Biochemist: The target is a bacterial esterase: MAGQRKEAPVNDDPIKREPQDQPEFALHIGARLVSATPERVEFEMPVTRALANRNGVLHGGAIMGLADNAGGTGTFLNLPEGKTTTTLESKTNFLRPIRLGDVARAVSLPLHIGRTTQIWQTTITRGDGKAAAIVTQTQMVIDWKD

The starting antibody Fv, numbered sequentially along each chain, is: VH: QVQLQESGPGLVKPSETLSLTCTVSGFPISKMFVHWVRQAPGKGLEWLGVIKRGSWTIYNTPFTSRLTISVDTSKNQFSLKLSSVTAADTAVYYCARFNFDKGVHWGQGTLVTVSS VL: EIVLTQSPDFQSVTPKEKVTITCRASQSVDDELHWYQQKPDQSPKLLIKHASELASGIPSRFSGSGSGTDFTLTINSLEAEDAATYYCQQTQRFPYTFGQGTKLEIK

In silico complex, binder last:
């Protein structure tokens, strides 16, 4: 059996204390943060009817959205003060279908963390552990402007 | 212009919680990452952790169970709490900003002695 | 964690001589390596950022070089005021780490 989940942090700070300010898009597609460190980000996403194509298979766009969110989260955790990020490039290799009712699991790892760019690779797996997609994305590191 | 200043008790008893604040002037703290670094007498610099945008924190591995870094925007202050202290926690504690484009700033440091 | 190892730990030097201090990283930090000077009872002072960029207000006798894993701080003509402890710092990956320090004394 997989290891235990991390306990929830104490939340008595008057500022919003939970670092789960997930983009509304991630909430909309049902992507759930499993864990995040500067070195590894993990999400899971149940494959619902709304995310499936006519063949009962997770839509390629949903796979790309899940991966973008995972890689973007990793990038955000590695940003210097005063910087933000935007996606310059993302390439997906679709390997296997993920069927309606399964759970897609995204694990994103850094390939490069630089001052002006970061590169993250996200592997999407099916409930049986087999890879369904490999996504590599280049994130630009740009000045945060109000 | 940007200034950081540490404050807190200089003496803490073993097993108790060390508690410090870092007061910031000259810059809005909502956009600032604040790092905590300590230096035991006669020793080198040791990075403890950082609080980032959205109150995300990253702690150095030896301190993950004892260290809490937080922010109070109404007081323009950051806080450090280190629980279950021992004599090994005696050090000068710094808050710092590591923005190599806009400026690197260190507080003056405050000595905390852990002693009965 | 990325370990930074400085050499030497201590050096006694004569004014106007050239001093070199090295910092070796246990894995690549690209150019995210910075140098600080610290005098007794003072906060660290930034000298060099991003391996080779001179910080504002720092005399040109200080310079830095290197990338990846091997870095050097050079003081080209040592002055008496340069007696201090010098630290390298990497900011490529959390946790940020510092070298153990190099103490320079004037003969």
């Amino acid at each position: 059996m997989a290891g235990q989940r991390k306990e929830a942090p104490v939340n008595d700070d008057p500022i919003k204390r939970e670092p789960q300010d997930q983009p509304e898009f991630a909430l909309h597609i049902g992507a759930r943060l499993v864990s995040a460190t500067p070195e590894r980000v993990e999400f899971e996403m149940p494959v619902t009817r709304a995310l499936a194509n006519r063949n009962g298979v997770l839509h390629g766009g949903a796979i790309m959205g899940l991966a973008d969110n995972a890689g973007g989260t990793g990038t955000f955790l590695n940003l210097p003060e005063g910087k933000t990020t935007t996606t310059l490039e993302s390439k997906t290799n679709f390997l296997r279908p993920i069927r309606l009712g399964d759970v897609a699991r995204a694990v994103s790892l850094p390939l490069h963390i630089g001052r002006t760019t970061q590169i993250w690779q996200t592997t999407i797996t099916r409930g049986d552990g087999k890879a369904a997609a490999i996504v590599t994305q280049t994130q630009m590191v740009i000045d945060w402007k109000d | 212009q940007v200034q950081l200043q540490e404050s807190g008790p200089g003496l803490v008893k073993p097993s108790e919680t060390l508690s410090l604040t870092c007061t910031v002037s000259g810059f809005p703290i909502s956009k600032m990452f604040v790092h905590w670094v300590r230096q035991a007498p006669g020793k080198g610099l040791e990075w403890l952790g950082v609080i980032k945008r959205g109150s995300w924190t990253i702690y150095n591995t030896p301190f993950t169970s004892r260290l809490t870094i937080s922010v109070d925007t109404s007081k323009n202050q950051f806080s450090l709490k280190l629980s279950s202290v021992t004599a090994a926690d005696t050090a000068v504690y710094y808050c710092a900003r590591f923005n190599f484009d806009k400026g690197v700033h260190w507080g003056q440091g405050t000595l905390v002695t852990v002693s009965s | 964690e990325i370990v930074l190892t400085q050499s030497p730990d201590f050096q006694s030097v004569t004014p106007k001589e050239k001093v070199t201090i090295t910092c070796r990283a246990s894995q690549s930090v690209d150019d995210e390596l910075h140098w600080y000077q610290q005098k007794p009872d003072q906060s660290p002072k930034l000298l060099i950022k991003h391996a080779s960029e001179l910080a504002s207000g720092i005399p040109s006798r200080f310079s830095g070089s290197g990338s990846g894993t091997d870095f050097t701080l050079t003081i080209n003509s040592l002055e008496a005021e340069d007696a201090a402890t010098y630290y390298c710092q990497q900011t490529q990956r959390f946790p940020y780490t510092f070298g153990q320090g190099t103490k320079l004394e004037i003969k």

All structures and binding effects here are computed predictions, not measurements.

The first candidate combines H:Ser55 to Asn in the heavy chain with L:Gln92 to Asn in the light chain. How does it fare?

Structural biologist: It ranks better and becomes the reference. In CDR-L3, L:Gln92 only grazes target Ile113, whereas the shorter Asn rests against it and hydrogen-bonds to its backbone. In CDR-H2, H:Asn55 brushes target Lys6, where Ser had no lasting partner. The hydrogen bond may help, but the binder also moves, and neither mutation is tested alone.

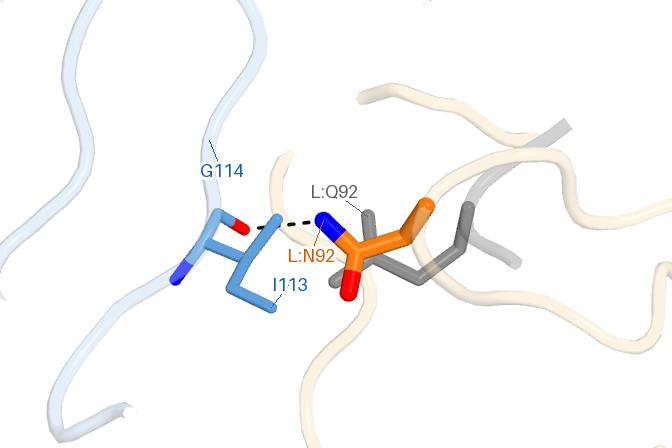
L:Gln92 to Asn beside target Ile113 and Gly114, with the old side chain gray, the new one orange and target residues blue. Only one of the repeated predictions is pictured each time, with dashes for its possible hydrogen bonds; the text follows the consensus of the predictions, so the two can differ.

Biochemist: What about H:Phe33 to Arg with H:Arg53 to Trp?

Structural biologist: That ranks far worse. In the reference, H:Phe33 in CDR-H1 lies against target Pro80 and Glu81, and H:Arg53 in CDR-H2 against target Trp144. The candidate cannot be placed reliably, so its contacts offer no explanation.

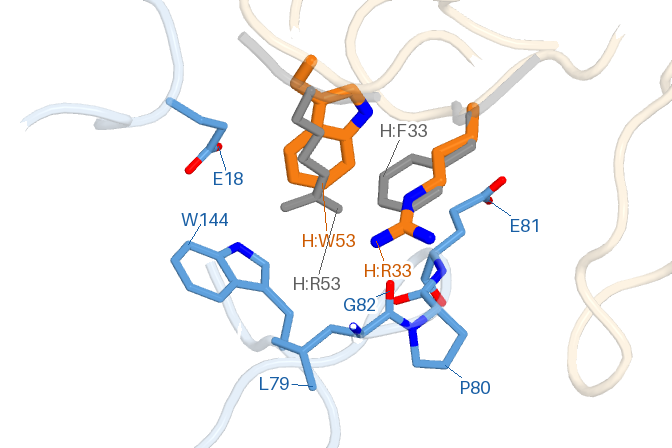
H:Phe33 to Arg and H:Arg53 to Trp, overlaid on the earlier pose near target Pro80, Glu81 and Trp144.

Biochemist: And H:Phe33 to Asn with H:Lys52 to Val?

Structural biologist: The modelled interaction gets weaker. H:Asn33 keeps the backbone hydrogen bond to target Glu81 but leaves Pro80. In CDR-H2, H:Lys52 donates a hydrogen bond to the backbone of target Leu77, which a valine side chain cannot do; it just skims target Phe76. Either loss could matter.

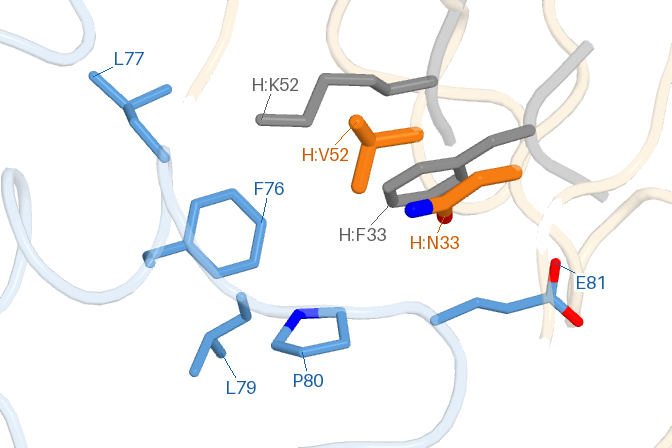
H:Phe33 to Asn and H:Lys52 to Val near target Phe76, Leu77, Pro80 and Glu81.

Biochemist: What do H:Arg53 to Glu and H:Trp56 to Phe do?

Structural biologist: They are predicted to destabilize the complex greatly. The original CDR-H2 residues touch target Trp144 and Arg5, respectively. One mutation reverses a charge and the other shrinks an aromatic surface, but without a trustworthy structure the cause stays open.

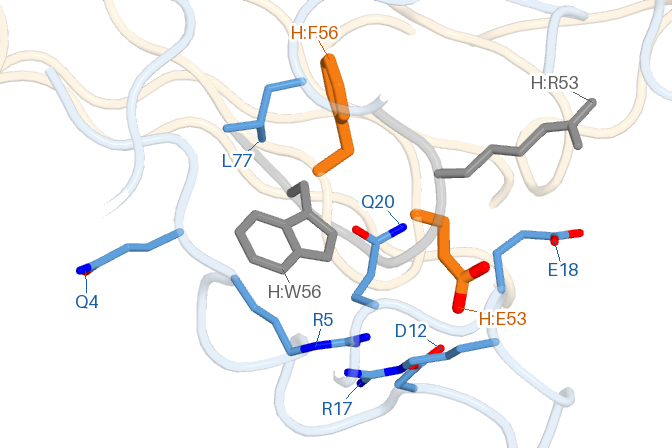
H:Trp56 to Phe and H:Arg53 to Glu, overlaid on the earlier pose near target Arg5, Arg17 and Glu18.

Biochemist: How about H:Phe33 to Glu with L:His50 to Asp?

Structural biologist: The modelled interaction gets stronger, and both mutations join the reference. In CDR-L2, L:Asp50 replaces histidine's hydrogen bond and packing with a salt bridge to target Arg115, a natural partner for a carboxylate. H:Glu33 leaves target Pro80 but keeps its backbone bond and packing with Glu81. As the binder resettles, H:Lys52 leans on target Phe76 and Leu77, switching its hydrogen bond from the Leu77 backbone to that of Leu79. Either mutation could drive the gain.

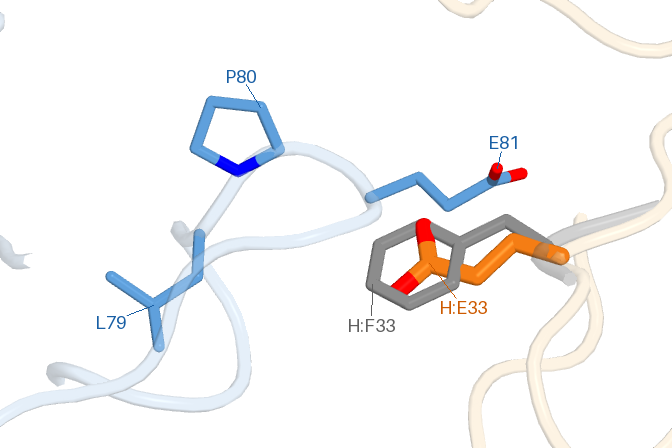
H:Phe33 to Glu near target Leu79, Pro80 and Glu81, with the old binder overlaid on the new pose.

Biochemist: What happens with H:Lys31 to Gly and H:Glu33 to Arg?

Structural biologist: This candidate ranks far worse. Position H:31 in CDR-H1 loses a faint contact with target Asp146. H:Arg33 bonds to the backbone of target Leu79, but both it and H:Asn99 lose their hydrogen bonds to target Glu81. Arginine might look attractive beside that acid, yet the pair seems to disturb the network holding it.

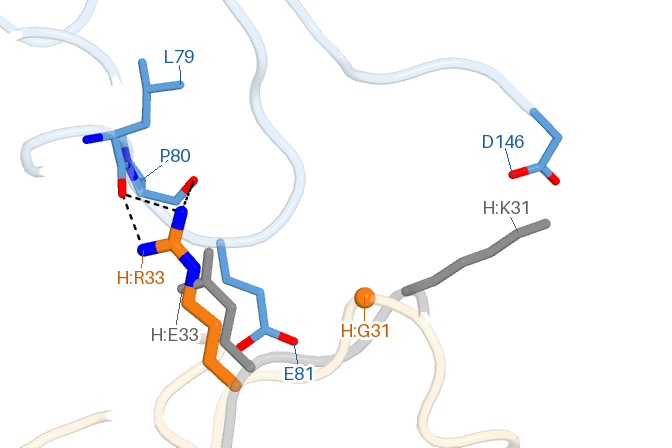
H:Glu33 to Arg and H:Lys31 to Gly near target Leu79, Glu81 and Asp146.

Biochemist: And H:Trp56 to Leu with H:Arg97 to Lys?

Structural biologist: The pair is predicted to be very harmful. H:Trp56 now nestles among target Gln20, Leu33, Thr73, Phe76 and Leu77 and hydrogen-bonds to the Asp21 backbone. Leucine reaches target Ile15, Phe76 and Leu77, but lacks the indole's breadth and its hydrogen-bond donor. In CDR-H3, H:Lys97 preserves the salt bridge to target Glu81, so I suspect the tryptophan loss, though it is not isolated.

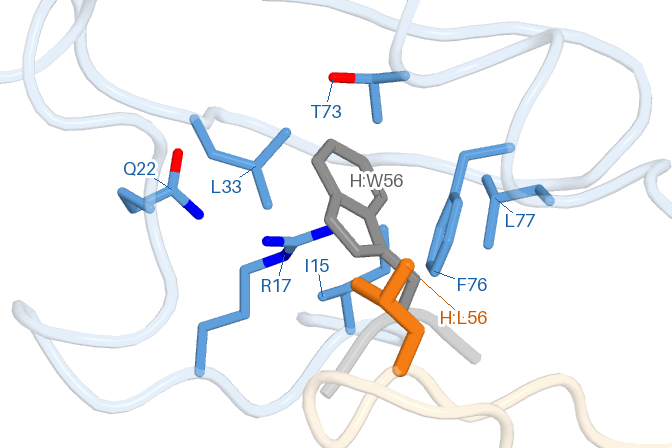
H:Trp56 to Leu among target Ile15, Leu33, Thr73, Phe76 and Leu77.

Biochemist: What about H:Ile29 to Leu with L:Tyr96 to Leu?

Structural biologist: They are predicted to be harmless but bring no gain, so the reference stands. These CDR-H1 and CDR-L3 positions have no persistent target contact before or after. Elsewhere, L:Glu32 loses a salt bridge to target Arg115 at no evident cost.

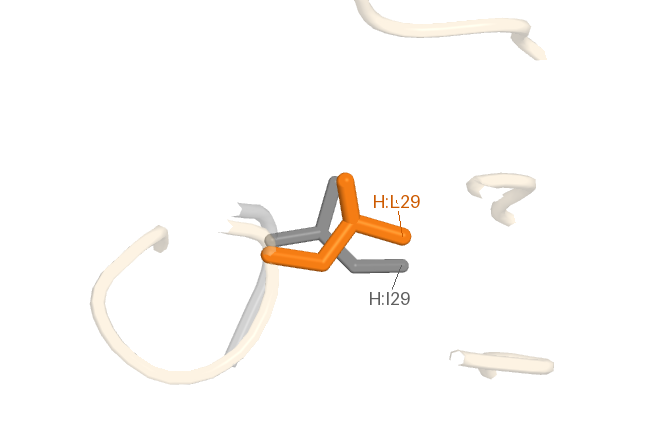
H:Ile29 to Leu, with no target residue near enough to draw.

Biochemist: How do H:Gly54 to Ala and H:Tyr59 to His fare?

Structural biologist: They rank worse. In CDR-H2, H:Gly54 pairs backbone to backbone with target Asp21. Alanine touches Asp21 without that bond, and H:Trp56 loses its own bond there, suggesting that even a methyl group hinders the close approach. H:His59 also gives up tyrosine's contact with target Arg17 and merely brushes Pro14.

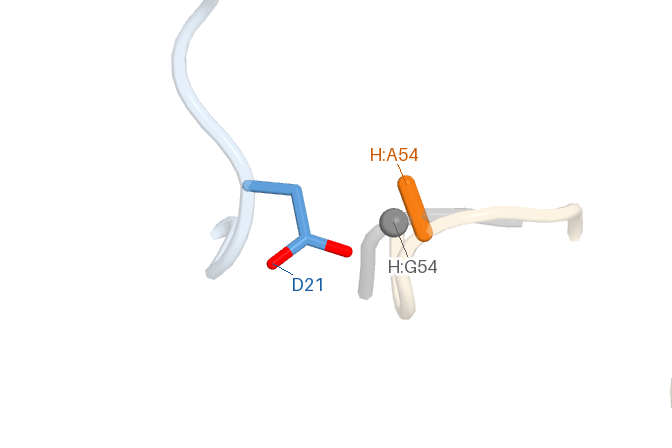
H:Gly54 to Ala beside target Asp21.

Biochemist: And H:Glu33 to Asp with H:Asn55 to Thr?

Structural biologist: The modelled interaction gets much weaker. H:Asp33 keeps the backbone bond, but its shorter side chain puts negative charge close to target Glu81, probably causing repulsion. Position H:55 trades light contacts with target Glu18, Pro19 and Gln20 for one with Phe76. The hydrogen bonds to target Asp21 and the L:Asp50 salt bridge disappear too, conservative as both mutations look.

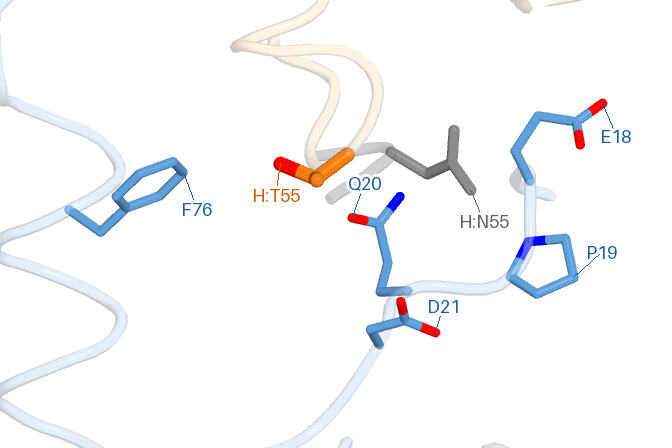
H:Asn55 to Thr near target Glu18, Pro19, Gln20, Asp21 and Phe76.

Biochemist: What comes of H:Gly54 to Lys with H:Trp56 to Asn?

Structural biologist: That is predicted to destabilize the complex severely. Neither position bonds to target Asp21 any longer, and of tryptophan's broad patch, H:Asn56 retains only target Phe76. A small polar amide is probably poor cover for this largely hydrophobic surface.

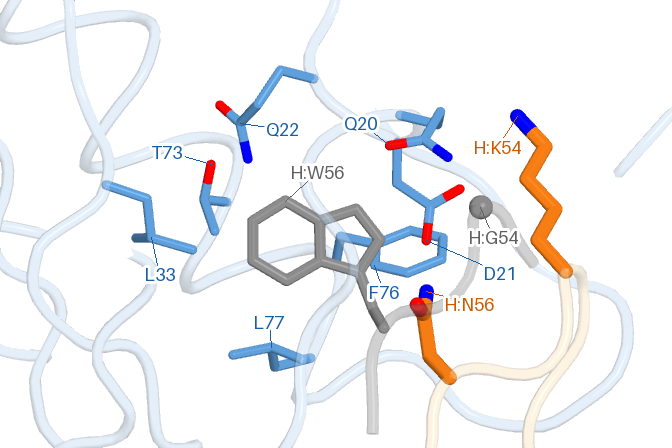
H:Trp56 to Asn and H:Gly54 to Lys near target Asp21, Leu33, Phe76 and Leu77.

Biochemist: How about H:Glu33 to Asn with H:Gly54 to Thr?

Structural biologist: It ranks worse. H:Asn33 preserves the contacts with target Glu81. H:Thr54, however, lies against target Phe76, and both it and H:Trp56 lose their bonds to target Asp21. That again suggests the loop needs glycine's small size or flexibility.

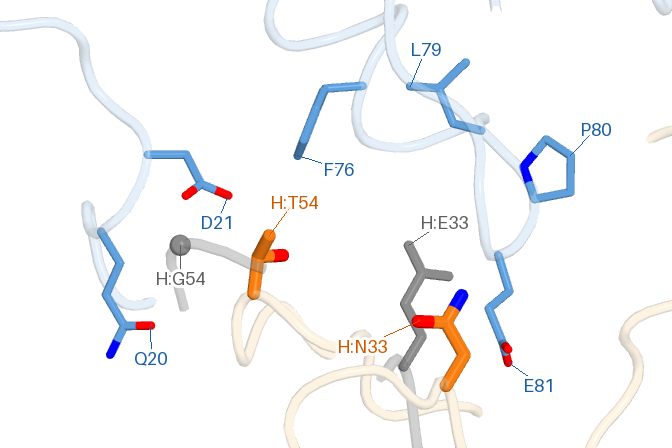
H:Glu33 to Asn and H:Gly54 to Thr near target Asp21, Phe76 and Glu81.

Biochemist: And H:Asp101 to Arg with L:Asp31 to Tyr?

Structural biologist: The ranking is essentially unchanged, and neither is kept. In CDR-H3, position H:101 loses a slight contact with target Lys83. In CDR-L1, position L:31 loses its salbridge partner, target Arg115, as does L:Asp50. Meanwhile, framework H:Thr68 hydrogen-bonds to target Arg17 and H:Ser83 meets target Ile15. Perhaps those compensate, or the bridges contribute little.

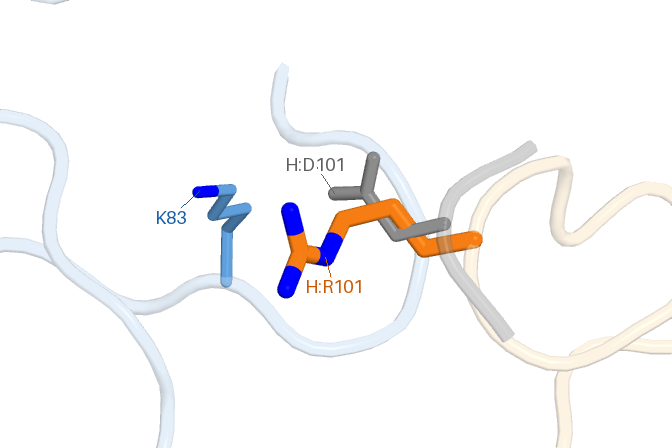
H:Asp101 to Arg near target Lys83.

Biochemist: What do L:Phe94 to Ser and L:Tyr96 to Leu do?

Structural biologist: They are predicted to be helpful, and both enter the reference. In CDR-L3, L:Ser94 sits against target Pro38 as phenylalanine did, while position L:96 still has no lasting partner, so the contacts do not explain the gain. L:Leu96 appeared earlier in a neutral pair, which points toward the serine or the combination.

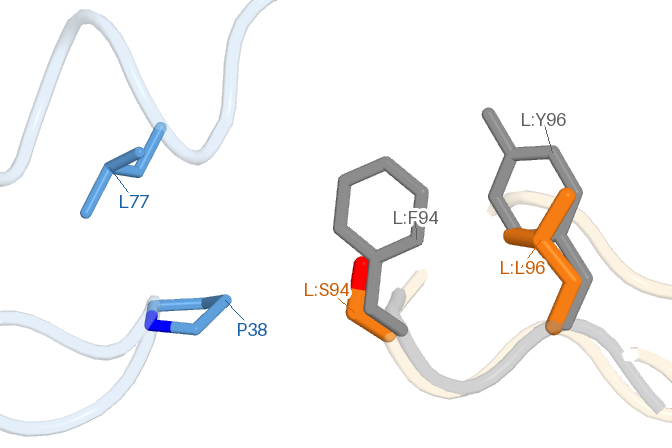
L:Phe94 to Ser and L:Tyr96 to Leu near target Pro38 and Leu77.

Biochemist: What about H:Tyr59 to Asp with L:Ser94 to His?

Structural biologist: The modelled interaction weakens. L:His94 still meets target Pro38, but H:Asp59 loses tyrosine's contact with target Arg17 despite its complementary charge. The backbones of framework H:Thr64 and H:Leu67 also release Arg17, so the aromatic ring may help position that arginine.

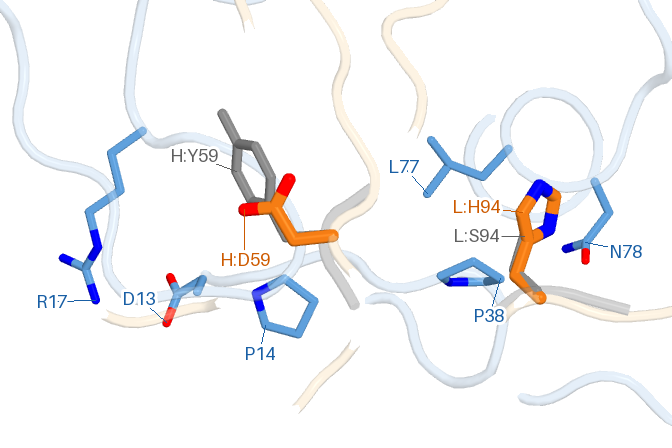
L:Ser94 to His and H:Tyr59 to Asp near target Arg17 and Pro38.

Biochemist: And H:Lys31 to Leu with H:Tyr59 to Gln?

Structural biologist: This candidate ranks worse. In the current reference, H:Lys31 forms a salt bridge with target Asp146, whereas uncharged leucine only skims target Glu81 and Trp144. H:Gln59 lets go of target Arg17, and the same framework bonds vanish. Both losses may contribute.

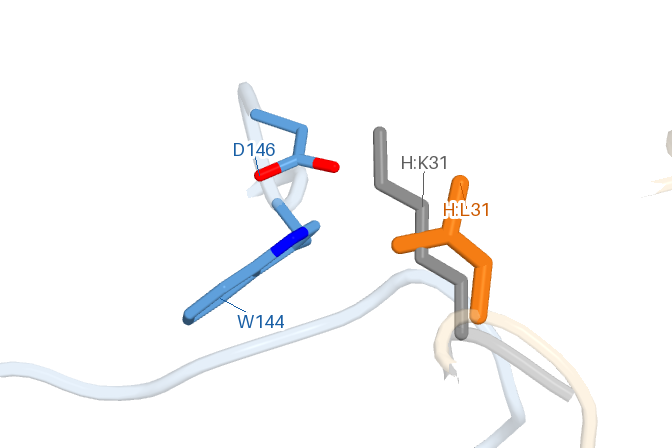
H:Lys31 to Leu near target Trp144 and Asp146, with the old binder overlaid on the new pose.

Biochemist: Which design ranks best overall?

Structural biologist: The one carrying H:Phe33 to Glu, H:Ser55 to Asn, L:His50 to Asp, L:Gln92 to Asn, L:Phe94 to Ser and L:Tyr96 to Leu. It ranks far better than the start, with a confidently predicted interface.

Its sequence is: VH: QVQLQESGPGLVKPSETLSLTCTVSGFPISKMEVHWVRQAPGKGLEWLGVIKRGNWTIYNTPFTSRLTISVDTSKNQFSLKLSSVTAADTAVYYCARFNFDKGVHWGQGTLVTVSS VL: EIVLTQSPDFQSVTPKEKVTITCRASQSVDDELHWYQQKPDQSPKLLIKDASELASGIPSRFSGSGSGTDFTLTINSLEAEDAATYYCQQTNRSPLTFGQGTKLEIK

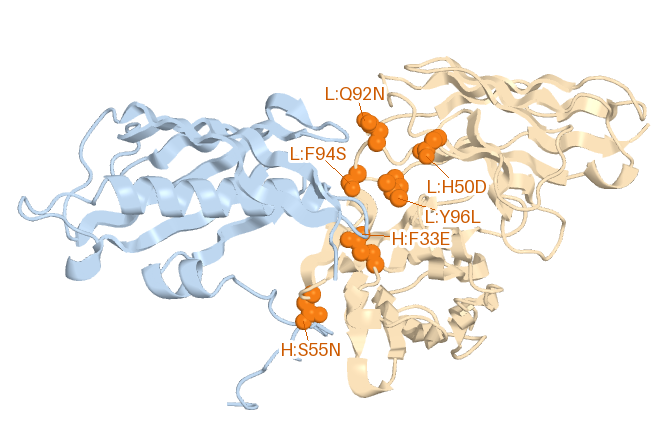
The final complex, with the target pale blue, the binder pale orange and side chains that differ from the start as orange spheres.

Biochemist: So what does this target want from a binder?

Structural biologist: The predictions favor an interface built around CDR-H2, although paired mutations leave individual roles inferred. H:Trp56 supplies a large aromatic over target Leu33, Phe76 and Leu77, H:Gly54 allows backbone pairing with target Asp21, and H:Tyr59 offers a ring to target Arg17. The long donors H:Lys52 and H:Arg53 reach the target's backbone.

Target Glu81 is held by H:Arg97, H:Asn99 and the backbone of H:Glu33, while basic H:Lys31 meets target Asp146. In the light chain, the predictions favor Asn at L:92, Ser at L:94 together with Leu at L:96, and acids facing target Arg115, though those salt bridges appear replaceable.

They argue against adding a side chain at H:54, shrinking H:Trp56, replacing H:Tyr59, or putting Arg or Asp at H:33. Matching a nearby charge is not enough if packing and backbone hydrogen bonds are lost along the way.